# Nanobody substitutions against a bacterial enamine/imine deaminase

The target, enamine/imine deaminase: MRKIQVKDVPEPKGHYTPAIESGGLVFASGMLPVDLGTGAPIMGSFEEQLEVLFFNLGALLKSAGCTKDDVVKITAYISDIALWARFNAAYSAFFEGHKPARTVVPLGGKLHYGLDVEIEFVAERR

The starting nanobody, numbered sequentially along the chain: QVQLVESGGGLVQAEGSLRLSCLVSGDVSFMFAMGWYRQAPGKQREFVARIFFLGTTRYADSVRGRFTISKDNSKKTLYLQMGSLQPEDTAVYYCRLESDNDYWGQGTQVTVSS

Structure prediction before any mutation:
């Protein structure tokens, strides 16, 4: 088992690890649209949140020695079903031709810090 | 090998306009954000503008309202439309790509005469 931390980003203050590699797989904690350097939540439009979220996803994948094409499972949480199409547009733009197994859950309420989206993933180490 | 090549710089009179281009070549896994930075003689490199993959943009206060960043994903090209140019805008302009790594171009000179 190997703990994965994004380079030059402070360790989380909560009781969790950003990602763990075990058995050839990488298990990522739920990621929020927060600035990785400061921890500050992105209190802007849904699209601004999505851009920061996917940037953070890419940073964690890179720290794990993975690319987006190594992702096998995505679970996404959105605050409101009305955001589905906008989420899907960004999701599709990020993954391009790669199609992970996917679950998207509309919560009917805000996530931590009042944010609108959170993603966790499983990736395969090559 | 990923390369960024800037073009479109040159000499222009104050209040004039220029359009910079940055062509991305090579095998890039994903372009999270692209941006422009500039460095005037004797000064540190400074942020000018950034565009994220979904189209959200950011500008330095000194250029907001005068410069417009845009991109064409099909051509893998980043643009900077610079209007109302002033002598203070004179600098070498660098393209930056935030991807699997952080990539920089070699720069293009912009000179604004009074």
């Amino acid at each position: 088992m190997r703990k994965i931390q994004v380079k030059d980003v402070p360790e989380p203050k909560g009781h969790y690890t950003p990602a763990i590699e075990s058995g050839g797989l990488v298990f990522a904690s739920g990621m929020l649209p927060v600035d990785l350097g400061t921890g500050a939540p992105i209190m802007g439009s849904f699209e601004e949140q999505l851009e920061v979220l996917f940037f953070n996803l890419g940073a964690l994948l890179k720290s794990a020695g993975c690319t987006k094409d190594d992702v096998v499972k995505i679970t996404a949480y959105i605050s409101d079903i009305a955001l589905w199409a906008r989420f899907n547009a960004a999701y599709s733009a990020f993954f391009e031709g790669h199609k992970p197994a996917r679950t998207v859950v509309p919560l009917g309420g805000k996530l931590h810090y009042g944010l609108d989206v959170e993603i966790e993933f499983v990736a395969e180490r090559r | 090998q990923v390369q960024l090549v800037e073009s479109g710089g040159g000499l222009v009179q104050a209040e004039g306009s220029l359009r910079l281009s940055c062509l991305v070549s090579g095998d890039v896994s994903f372009m999270f954000a692209m941006g422009w930075y500039r460095q005037a003689p004797g000064k540190q490199r400074e942020f000018v503008a950034r565009i994220f993959f979904l189209g959200t943009t950011r500008y330095a206060d000194s250029v907001r309202g005068r410069f417009t960043i845009s991109k064409d994903n099909s051509k893998k090209t980043l643009y900077l439309q610079m209007g109302s140019l002033q002598p203070e805008d004179t600098a070498v302009y660098y393209c930056r790509l935030e991807s699997d790594n952080d990539y920089w171009g070699q720069g293009t000179q912009v000179t604004v005469s009074s």

All structures here are modelled, so read every effect on binding as a prediction rather than a measurement.

## Design 1

F52→L and L54→Y in the binder's CDR2 are predicted to diminish binding. Originally both residues lie against target E51, and L54 also reaches target A90. The variant has no reliable pose to show which substitution is responsible, and the starting sequence remains the parent.

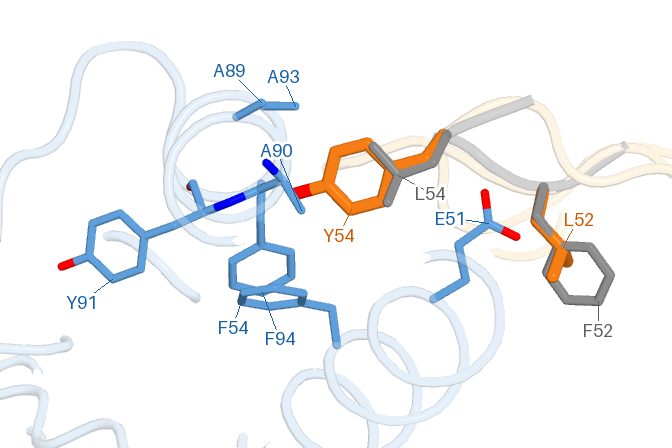
F52→L and L54→Y overlaid on the parent's pose near target E51 and A90, with old side chains gray, new ones orange and target residues blue. Here and below, any dashes link polar atoms that lie close in one sampled model; only those that persist from model to model count as bonds in the text.

## Design 2

With F32→W in CDR1, the modelled interaction gets stronger. Tryptophan keeps phenylalanine's contacts with target F55, G58 and F94 and extends to K62, while binder A33 and R50 now meet target F55. The larger ring probably covers this mostly nonpolar helical surface better. W32 joins the parent sequence.

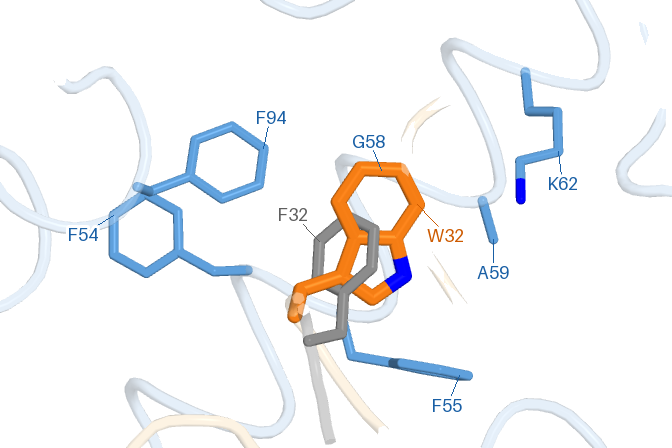
F32→W with target F55, G58, K62 and F94.

## Design 3

F30→Y and M31→F, both in CDR1, are computed to be favorable and are carried forward. Y30 stays on target A93 and F94 but leaves E96, and neither side chain at 31 makes a lasting target contact. Elsewhere, binder D100 gains a hydrogen bond to the target's K68 backbone, and binder G55 loses one to target E51. Neither substitution can be credited alone.

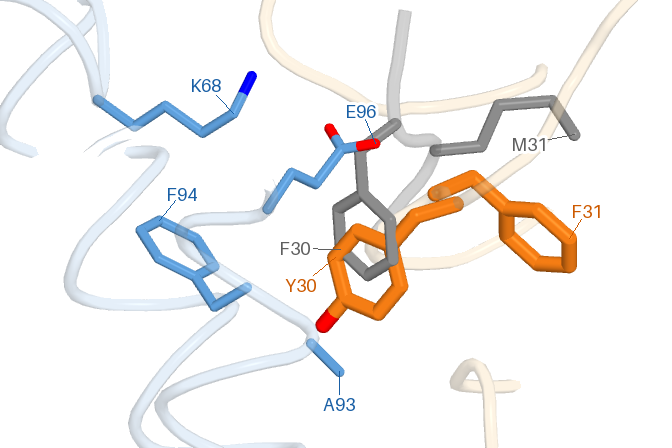
F30→Y and M31→F with target K68, A93, F94 and E96.

## Design 4

Combining F52→L with T56→V in CDR2 is expected to hurt. Leucine touches the same target residues as phenylalanine: E51, V52 and F55. Valine keeps a backbone hydrogen bond to target E51 but lacks the hydroxyl for threonine's side-chain bond. Reduced packing, the lost bond or both could matter, and the parent sequence stands.

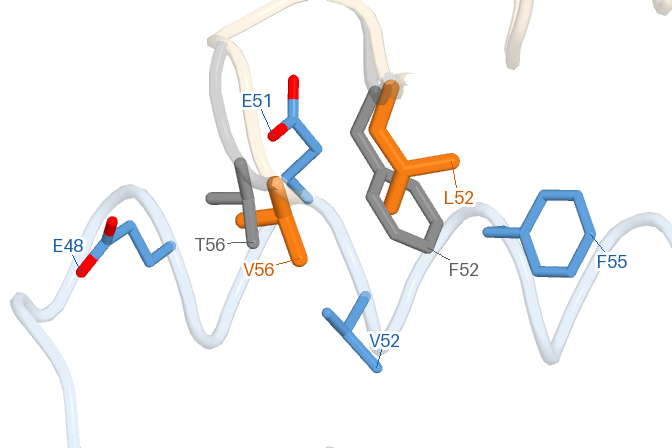
F52→L and T56→V with target E48, E51, V52 and F55.

## Design 5

S29→R in CDR1 plus D102→L in CDR3 is predicted to be strongly deleterious, so neither is kept. In the parent, S29 only grazes target E96, whereas D102 forms a salt bridge with target K62. Leucine cannot supply that charge, a plausible cost, but without a dependable pose the arginine cannot be ruled out.

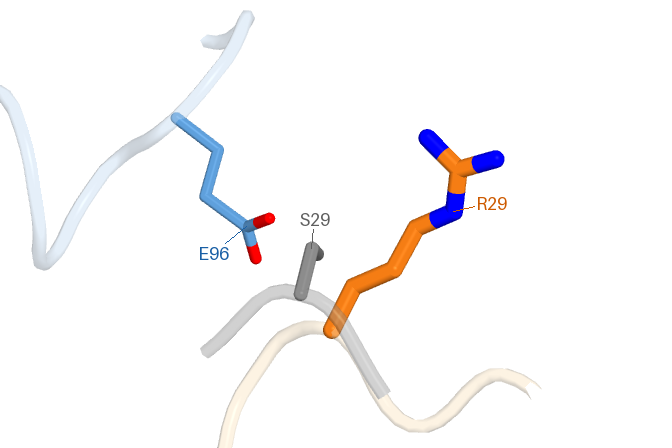
S29→R overlaid on the parent's pose beside target E96.

## Design 6

The modelled interaction gets much weaker with F52→R in CDR2 and D100→Y in CDR3. The parent's F52 covers target V52 and F55, and its D100 touches target T67 and forms a salt bridge with K68. Putting a charge on a nonpolar patch and removing an ion pair could each be costly, though the variant's placement is too uncertain to tell. Both are dropped.

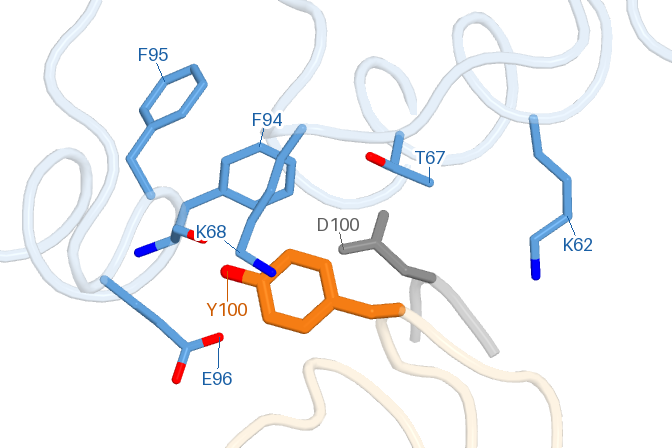
D100→Y overlaid on the parent's pose near target K62, T67 and K68.

## Design 7

On its own, F52→L is computed to be unfavorable. The target partners are still E51, V52 and F55, so the contacts alone do not explain it. A broad aromatic ring may simply pack against them better than a smaller branched side chain. The parent keeps F52.

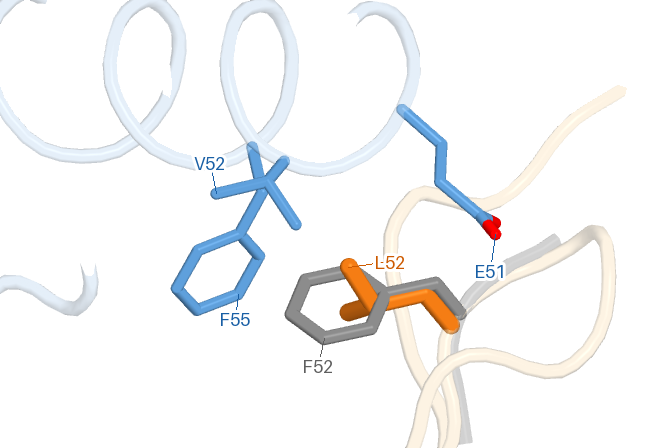
F52→L with target E51, V52 and F55.

## Design 8

T56→V alone is predicted to diminish binding and is not adopted. Valine rests on target I42 and E48, but threonine's hydrogen bonds to target E51 are gone. Binder D100 also loses its contact with target T67 and its bond to the K68 backbone. In this parent, the added nonpolar contact apparently does not repay those losses.

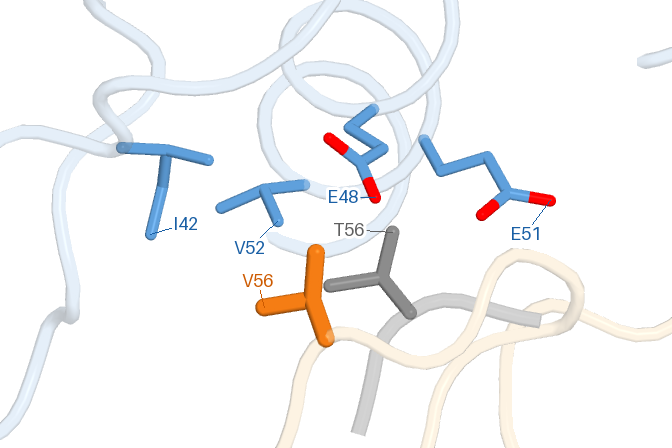
T56→V with target I42, E48, E51 and V52.

## Design 9

F53→L together with T56→V in CDR2 is predicted to boost binding, and the pair enters the parent sequence. F53 only brushes target E51, whereas L53 hydrogen-bonds to it through the backbone. V56 again gives up threonine's bonds to E51 and sits on target E48.

Since V56 alone is expected to hurt, L53 makes the difference here, perhaps by letting the loop's backbone take over the bonding to E51. Its effect without V56 is untested.

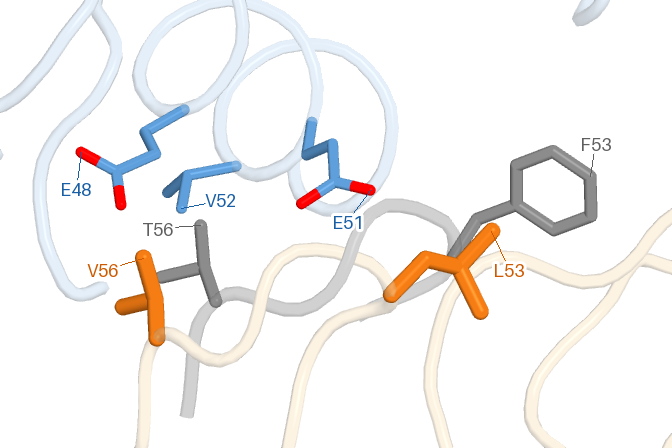
F53→L and T56→V with target E48, E51 and V52.

## Design 10

R50→V and L54→H in CDR2 are expected to hurt badly. In the parent, R50 leans on target F55, while L54 lies along target E47, E48 and E51. Valine has less reach and histidine is more polar, so either might disturb this packing, but no trustworthy pose emerges. The parent is unchanged.

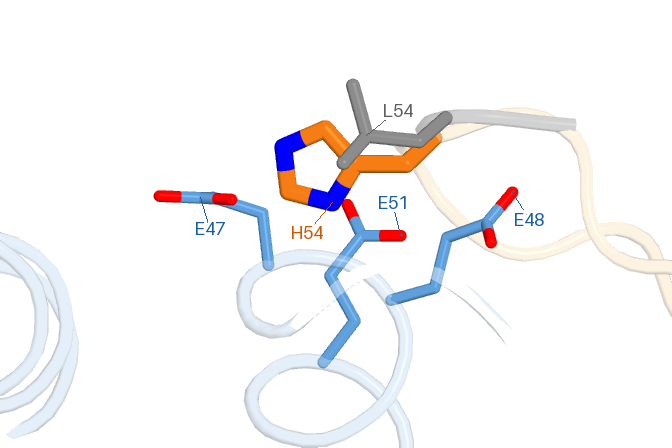
L54→H overlaid on the parent's pose near target E47, E48 and E51.

## Design 11

G55→I in CDR2 is computed to be highly unfavorable and is discarded. This glycine has no persistent target contact, and the variant cannot be placed with confidence. Glycine allows backbone angles that a β-branched residue resists, so isoleucine may distort the loop that presents binder L53 and L54.

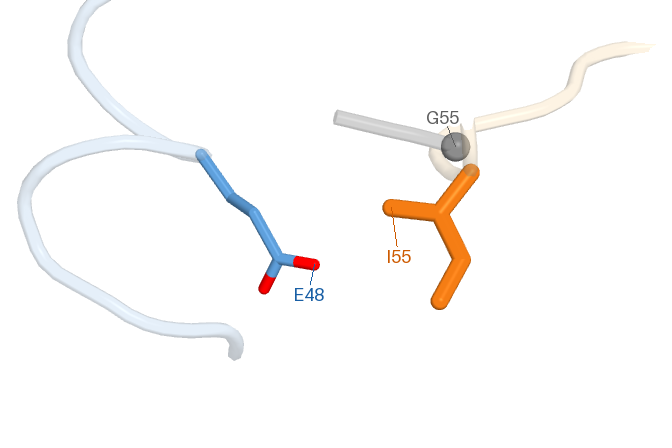
G55→I overlaid on the parent's pose beside target E48.

## Design 12

R96→T in CDR3 is predicted to be beneficial and becomes part of the parent sequence. Arginine holds a positive charge close to target K62, while threonine makes no steady target contact. The gain most likely comes from relieving repulsion, with no new interaction needed.

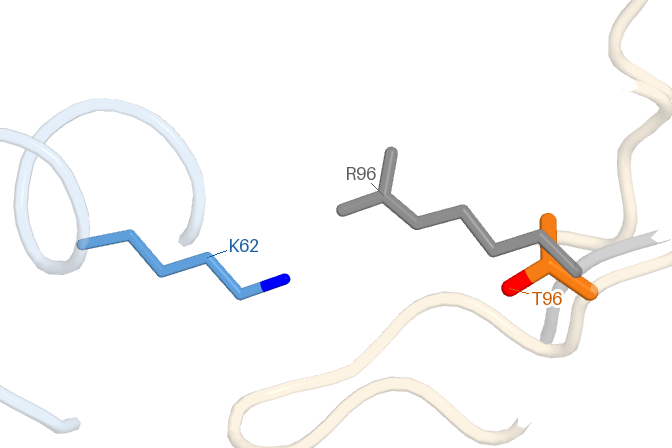
R96→T with target K62.

## Design 13

With R50→Q and F52→G in CDR2, the modelled interaction becomes far weaker. Q50 still touches target F55, but G52 replaces the ring's packing on target E51, V52 and F55 with just a backbone hydrogen bond to E51. The binder shifts, making some new contacts while its Y30 leaves target A93 and its R58 leaves target D35. The missing ring is a likely contributor, though not isolated here. Neither substitution is retained.

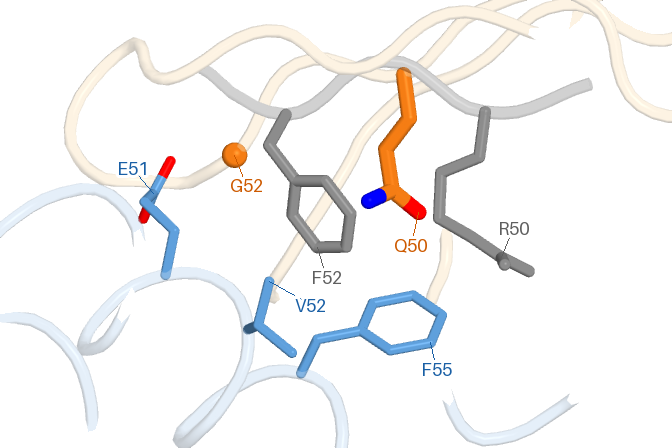
R50→Q and F52→G with target E51, V52 and F55.

## Design 14

Y30→D in CDR1 is predicted to be deleterious. Tyrosine's packing on target A93 and F94 disappears, and aspartate brings a negative charge near target E96. Lost packing and repulsion probably both contribute, and Y30 stays.

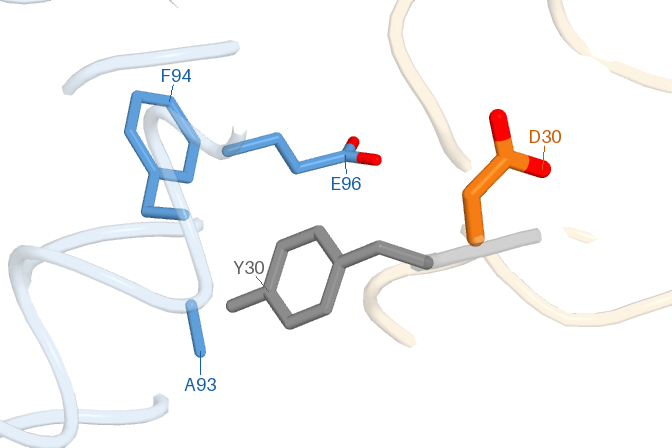
Y30→D with target A93, F94 and E96.

## Design 15

Restoring two starting residues, W32→F in CDR1 and L53→F in CDR2, is predicted to diminish binding sharply. The parent's W32 spans target F55, G58, K62 and F94, and its L53 backbone bonds to target E51. The variant has no convincing pose, but the result agrees with designs 2 and 9. The parent keeps W32 and L53.

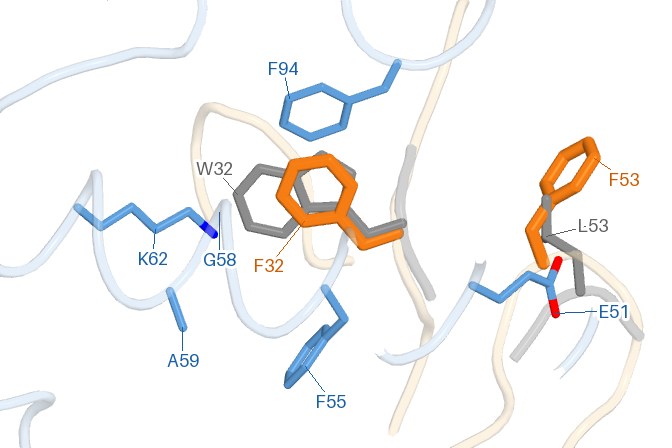
W32→F and L53→F with target E51, F55, G58, K62 and F94.

## Design 16

Y30→H in CDR1 with F52→W in CDR2 is predicted to be roughly neutral. H30 trades target A93 and F94 for E96. W52 preserves the packing on target E51, V52 and F55 and adds a hydrogen bond to the E51 backbone. Both may be tolerated, or a gain may offset a loss. The parent is not replaced.

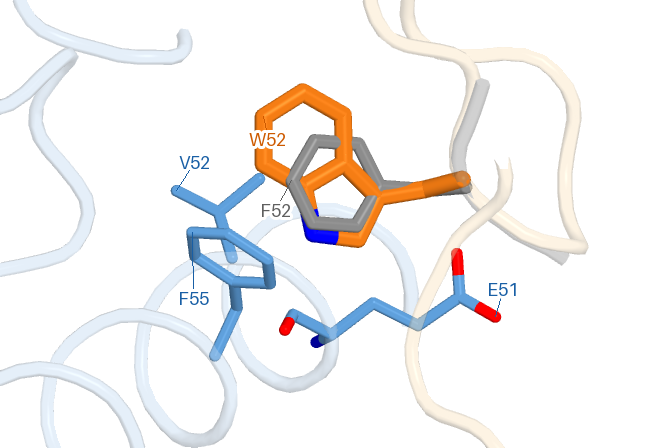
F52→W with target E51, V52 and F55.

## What the predictions favor

The best sequence is design 12, which carries F30→Y, M31→F, F32→W, F53→L, T56→V and R96→T. Its interface is modelled with confidence, and its predicted binding is far stronger than the starting nanobody's.

Final sequence: QVQLVESGGGLVQAEGSLRLSCLVSGDVSYFWAMGWYRQAPGKQREFVARIFLLGVTRYADSVRGRFTISKDNSKKTLYLQMGSLQPEDTAVYYCTLESDNDYWGQGTQVTVSS

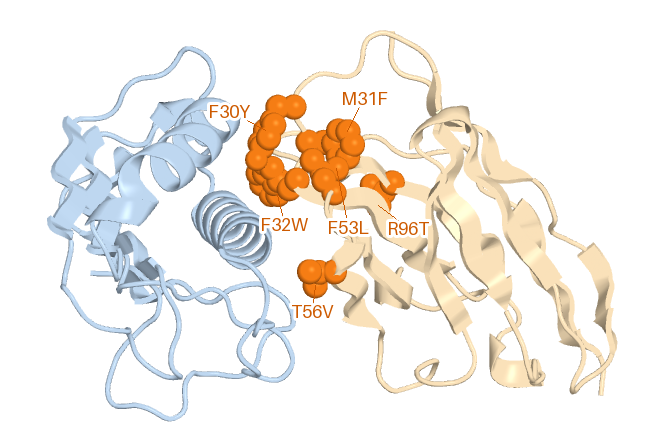
The final complex, with the target pale blue, the binder pale orange and side chains that differ from the start as orange spheres.

The predictions favor aromatic side chains over the target's nonpolar helical surface. That means tryptophan at binder position 32 against target F55, G58 and F94, a ring at 52 against target V52 and F55, and tyrosine at 30 against target A93 and F94.

Along target E47, E48 and E51, they favor leucines at binder positions 53 and 54, both bonding to E51 through the backbone, followed by glycine at 55. Valine at 56 is supported only alongside L53.

The favored charges are complementary, with binder D100 facing target K68, binder D102 facing target K62 and binder R58 facing target D35, although none of these pairs is tested alone. In the binder, avoid a positive charge at 96, an acid at 30, a smaller side chain at 52 and a bulky branched one at 55.